A phenylalanine in a loop of the target, a DUF6904 family protein from Flavobacteriaceae, met side chains from both helices of a 68-residue minibinder. Tyrosines, polar groups and charged residues made up much of the remaining site. All structures and binding outcomes here were predictions from a modeled interface, not measurements.

Target sequence: MIRAYTTKKGTGIAIYGDYTDLSLLHEVIHKIAMALDADNDSQSGKHQLLMNFAYEIRKAKEQARLIENFDINGEQVTLYGTQIVWPDILIFTNVLRQYTGYLAIDKLEQSMLYLLEYSIEKAMLQYDEVGAKDLKKLISTGLYINQPYIFQLYQYVHSDFTSQPPGKRRFRKLYGMLREYLSPFSDLNERIISDLEKSAQKLNCRVTDIEVGNSPNVEW

Starting binder: NLIKKIIKATQQYIIDVTSLVRDFFKAVAEWAAGDEELTKKDYEKLLKFLGQILQQYIKDLEEILKNN

This is the structural model for those sequences.
Amino acid sequence: MIRAYTTKKGTGIAIYGDYTDLSLLHEVIHKIAMALDADNDSQSGKHQLLMNFAYEIRKAKEQARLIENFDINGEQVTLYGTQIVWPDILIFTNVLRQYTGYLAIDKLEQSMLYLLEYSIEKAMLQYDEVGAKDLKKLISTGLYINQPYIFQLYQYVHSDFTSQPPGKRRFRKLYGMLREYLSPFSDLNERIISDLEKSAQKLNCRVTDIEVGNSPNVEW
Amino acid sequence: NLIKKIIKATQQYIIDVTSLVRDFFKAVAEWAAGDEELTKKDYEKLLKFLGQILQQYIKDLEEILKNN
């Protein structure tokens, strides 16, 4: 059974499972990722997002991230896990849900995805019920992810969120941040897309070739 | 095959339209809650983006037919 908890400083979610559960989760994420055309500009960003998620789950099942002992029904059970910041996990779930109705996803695979969604919501509510009120509405739905530059926009959100001080204040801002960065009707979204297109011209490359921000150490 | 590729492209077009329209009305709801008004500019943006989605769909269909 997949279990999820908010990280120590409230920066994201820690997802835990045994090898079998993590293998199923990895397989379904990867299946959906492979249904996306990595060479199609309208799909490549979504493909990359899901490949990143699948990579983290694979690392968890390979015991290369988190290893923790849990007391489950009076027994000590070792589970393996990985940490994913809040904006990332929310964007990943929106991409996953969009395609489940168009692929041969069996009942077990679908049940695993629903369990993931439930686990994210439970972790939010346990961490900060005030922040979770609006933010839970963005689990698997509510984000506009159908744009060619979704991977670059995700990197902007990730960088902005992780650069702010850890805690509930940042968490409570995240709903608005995601809407401003990702909605095509937002002035911020429009400005970022313009900046990206200018940068691509300057570098003589495609916008999708641009890597946005850095990868600072995340305070979990 | 050709038919499966066309169906997949059509599914993506439907996804794109549905997602855009959903985001537009979610933005309308947020503006109403924040006492903001929808403007002519925002409706023109919706029409522009719907046009872009249609253009992408046509391009995808043309590439499928060209390569088969």

That phenylalanine was target F185. Each round made swaps in the binder and compared the result with the parent, the best design up to that point.

## Round 1: positions 20, 24 and 60

The swaps were L to P at position 20, F to Y at 24 and D to Y at 60. L20 had rested against target Y144 and F185, F24 had met F185, and D60 had grazed target N40. Introduced together, they were a large predicted setback. The variant could not be placed reliably. Proline may have disrupted the first helix, but its effect was not isolated.

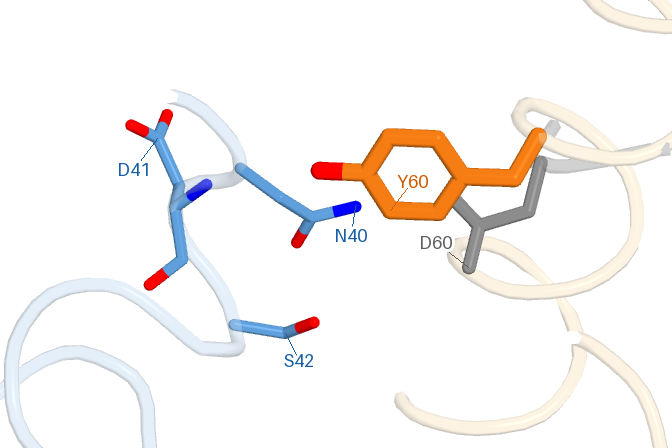
D to Y at position 60, overlaid on the parent's pose near target N40, D41 and S42, with the old side chain gray, the new orange and target residues blue. Throughout, dashed lines are the polar contacts of just the one model drawn; the text goes by what most predictions agree on, which may be fewer bonds.

## Round 2: positions 19, 24 and 60

This round combined S to Y at position 19, F to Q at 24 and D to N at 60. S19 had hydrogen-bonded to target Q98 and N146, while the other two had touched F185 and, faintly, N40. The modeled hold became far looser, and no dependable pose emerged. Crowding at 19 or lost nonpolar surface at 24 could have contributed.

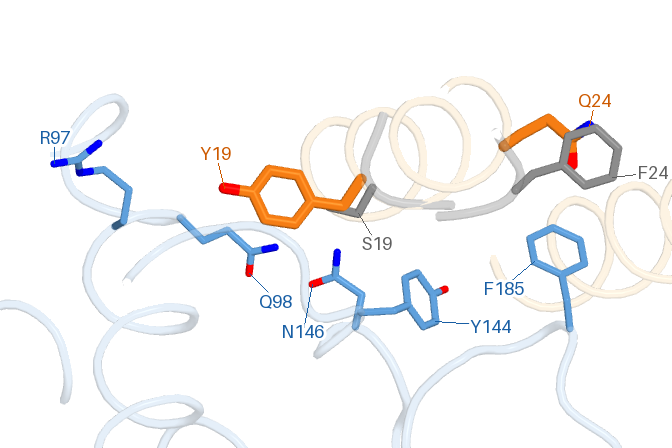
S to Y at position 19 and F to Q at 24, with target Q98, Y144, N146 and F185.

## Round 3: position 45

K to Y at position 45 replaced a second-helix lysine that lay against target F185 and formed salt bridges with D187 and E190. Predicted affinity fell sharply. The binder's placement became uncertain, plausibly because neutral tyrosine could not replace those charge pairs.

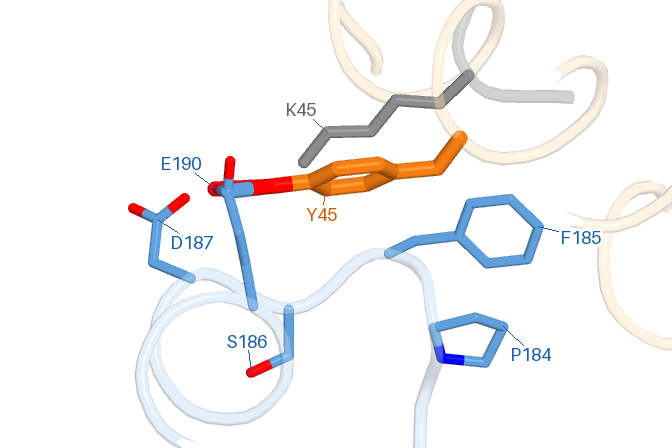
K to Y at position 45, with target F185, D187 and E190.

## Round 4: position 49

F to M at position 49 exchanged a ring that touched target P184 and F185 for a flexible chain. Against the parent, the variant was predicted to be far better, and it became the new parent. M49 kept only the P184 contact, while binder K45 gained packing against target P184 and E190. The slimmer methionine probably let the lysine settle closer to the loop.

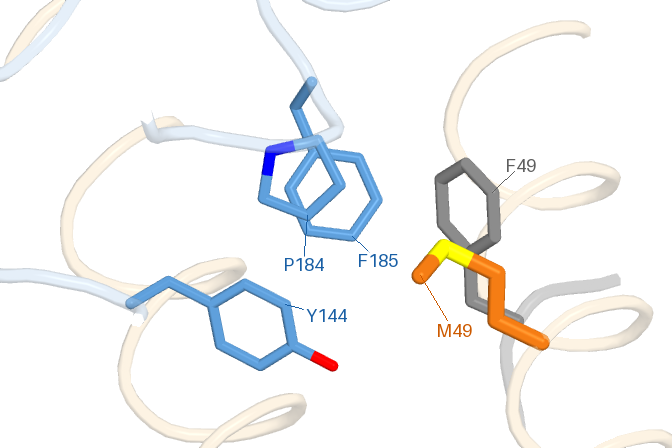
F to M at position 49, with target Y144, P184 and F185.

## Round 5: positions 46, 56 and 59

The swaps were L to F at position 46, Q to S at 56 and K to R at 59. Only L46 had a steady partner, target F185. In this binder, the trio was a large setback for predicted binding. F46 still reached F185, but binder L20 lost target Y144 and F185, and S19 lost Y144. Despite new contacts elsewhere, the first helix seemed less well seated.

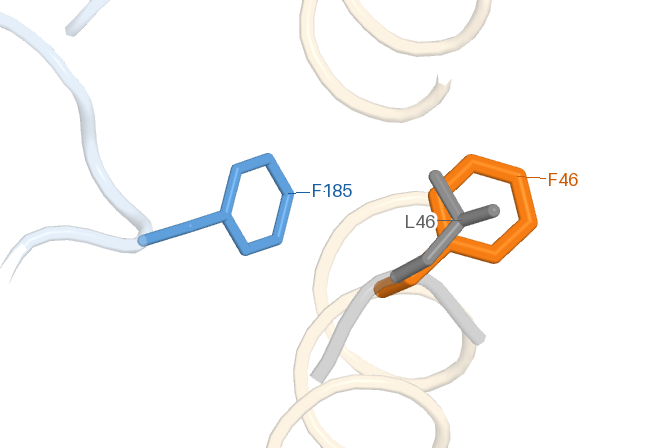
L to F at position 46, beside target F185.

## Round 6: positions 15, 41 and 45

I to Y at position 15 accompanied K to L at 41 and K to R at 45. I15 had nestled among target Q98, Y99 and Y102, and both lysines had paired with target E190. The expected effect was a looser hold. Y15 retained only Q98, L41 had no steady partner, and R45 kept just a hydrogen bond to the target's P184 backbone. Lost packing and lost salt bridges were both plausible causes.

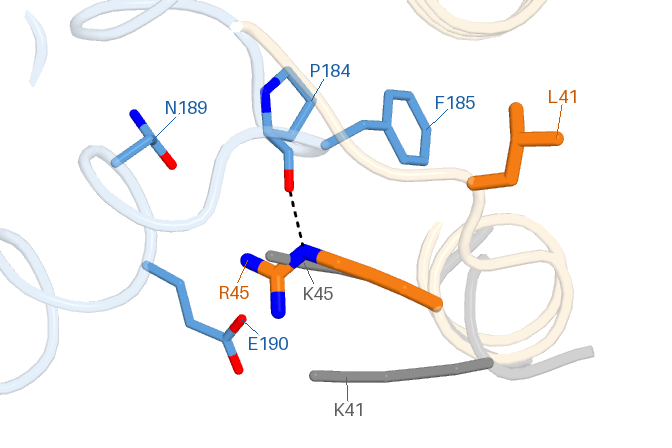
K to R at position 45 and K to L at 41, with target P184, F185 and E190.

## Round 7: position 46

L to F at position 46 was tried alone, enlarging a residue that touched target F185. Computed affinity dropped steeply. F46 preserved that contact, but binder K26, E30 and W31 lost their respective contacts with target G142, Y175 and F185. In this parent, the larger ring apparently disturbed the neighboring helix.

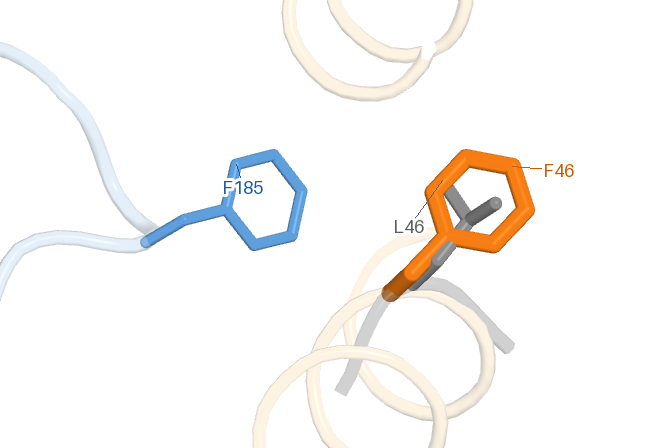
L to F at position 46, with target F185.

## Round 8: position 56

Q to S at position 56 shortened a second-helix residue with no lasting target contact. Compared with the parent, predicted binding was far worse. No reliable pose was found, and the contacts did not explain the loss.

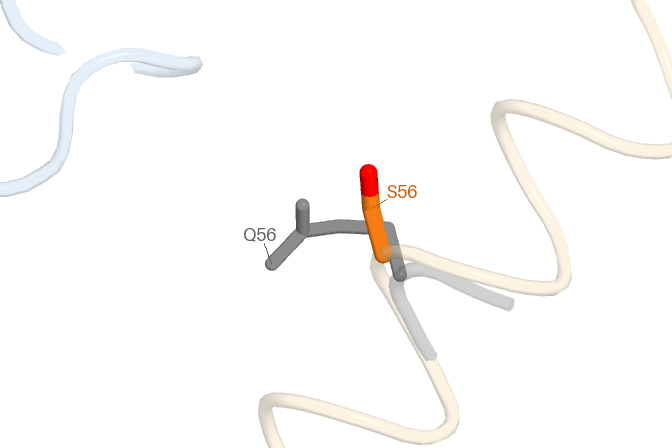
Q to S at position 56, overlaid on the parent's pose, with no target residue near enough to draw.

## Round 9: positions 23, 24 and 30

The swaps were D to L at position 23, F to Q at 24 and E to D at 30. Both acids had formed salt bridges with target R179, and F24 had touched F185. Together, the swaps were a setback for modeled binding. L23 lay against target Y144, P184 and F185, while Q24 and D30 made no steady contact. The new packing probably could not make up for the lost charge pairs and aromatic contact.

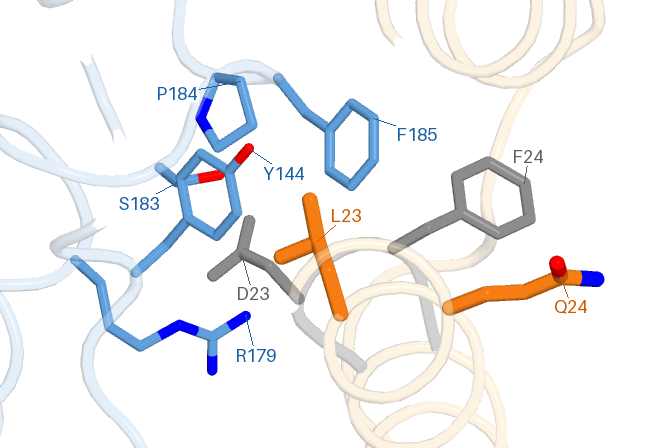
D to L at position 23 and F to Q at 24, with target Y144, R179 and F185.

## Round 10: positions 12, 20 and 26

This round joined Q to L at position 12, L to E at 20 and K to S at 26. On the target, Q12 had hydrogen-bonded to Y99, L20 had touched Y144 and F185, and K26 had met G142 and R179. The predicted grip was far looser, with no trustworthy placement. A charge beside aromatic rings was one possible cause.

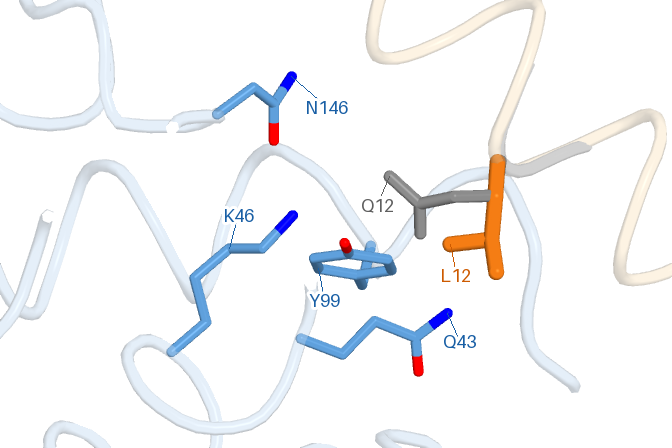
Q to L at position 12, overlaid on the parent's pose near target Q43, K46, Y99 and N146.

## Round 11: positions 12, 15 and 23

The swaps were Q to S at position 12, I to V at 15 and D to Y at 23. Q12 and I15 had both engaged target Y99, and D23 had bonded to target R179 and S183. Predicted affinity went far down. S12 bonded to target Q43 instead, V15 kept the isoleucine's partners, and Y23 retained the S183 bond without the salt bridge. As in round 9, losing the acid may have mattered.

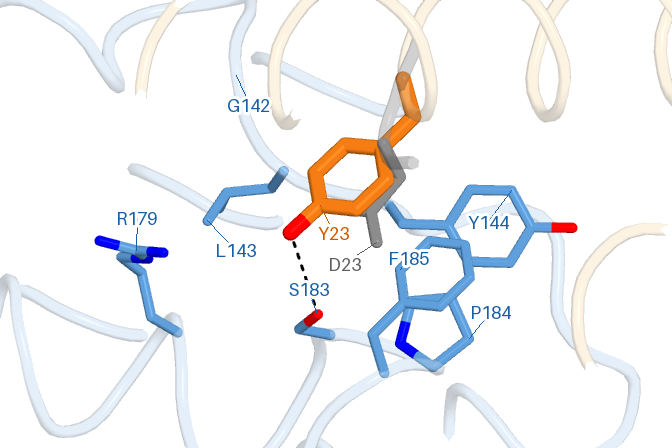
D to Y at position 23, with target Y144, R179, S183 and F185.

## Round 12: positions 19, 30 and 31

S to N at position 19 came with E to Q at 30 and W to Y at 31. Their target partners had included Q98 and N146 for S19, Y175 and R179 for E30, and F185 for W31. Relative to the parent, computed binding was far worse. No pose was dependable, so the loss could not be traced among these chemically modest swaps.

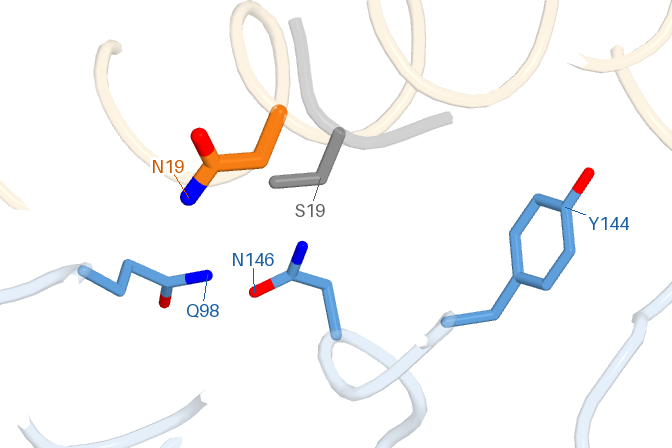
S to N at position 19, with target Q98, Y144 and N146.

## Round 13: position 40

K to E at position 40 reversed the charge of a residue without a steady target partner. The swap was a predicted setback. E40 also stayed clear of the target, while binder K45 lost its packing against target P184. An indirect electrostatic effect was possible but unproven.

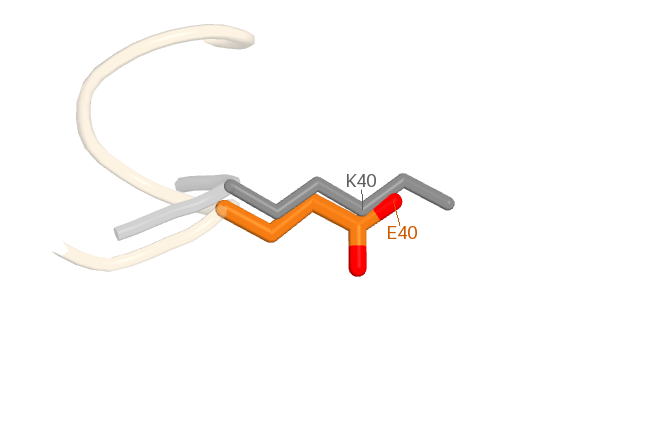
K to E at position 40, with no target residue near enough to draw.

## Round 14: positions 20, 30 and 45

The swaps were L to V at position 20, E to Q at 30 and K to Y at 45. L20 and K45 had flanked target F185, and E30 had engaged target Y175 and R179. The modeled hold was looser. The binder adopted a different pose, with V20 on target Q98, Q30 grazing A35, and Y45 meeting G101, Y102 and the R97 backbone. Removing salt bridges may have released the original orientation.

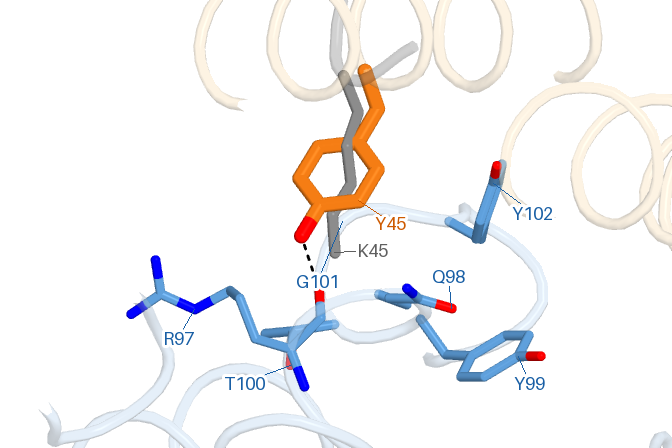
K to Y at position 45, with the parent overlaid on the new pose near target R97, G101 and Y102.

## Round 15: positions 42, 46 and 56

D to Y at position 42 joined L to F at 46 and Q to S at 56. D42 had only brushed target F185, L46 had rested against it, and Q56 had no steady partner. Predicted affinity rose greatly, and all three swaps were kept. Y42 and F46 both packed against F185, suggesting a favorable aromatic cluster, although binder K26 now lay near the like charge of target R179. The swaps at 46 and 56 had each hurt alone, so their effects depended on context. Y42 was never tried alone, and the gain belonged to the combination.

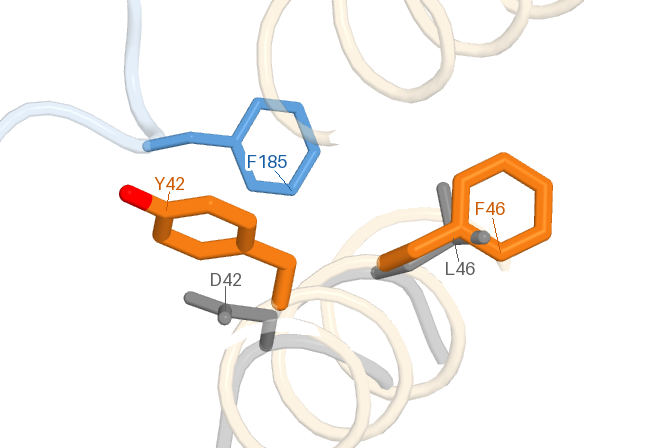
L to F at position 46 and D to Y at 42, beside target F185.

## The resulting design

The best design came from round 15 and carried Y42, F46, M49 and S56. Its interface was modeled with confidence, and it was predicted to bind far better than the starting binder.

Final binder: NLIKKIIKATQQYIIDVTSLVRDFFKAVAEWAAGDEELTKKYYEKFLKMLGQILQSYIKDLEEILKNN

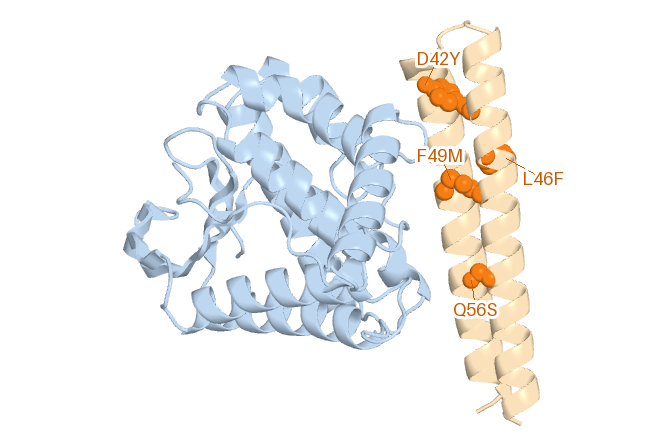
The final complex, with the target pale blue, the binder pale orange and side chains changed from the start as orange spheres.

The predictions favored a largely nonpolar enclosure for target F185, built from binder L20, F24, A27, W31, Y42 and F46, with flexible M49 against target P184. Around it they favored complementary charges: acids at binder positions 23 and 30 for target R179, and lysines at 41 and 45 for target D187 and E190. The preferred designs also kept a small polar residue at 19 for target Q98 and N146, a branched nonpolar one at 15 for Y99 and Y102, and glutamine at 12 to bond with Y99.

The predictions disfavored variants that removed those salt bridges, enlarged position 19, or put proline or strongly polar groups into the nonpolar patch at 20 and 24. F46 and S56 were favored only together with Y42, and even swaps outside the contact surface could carry a predicted cost.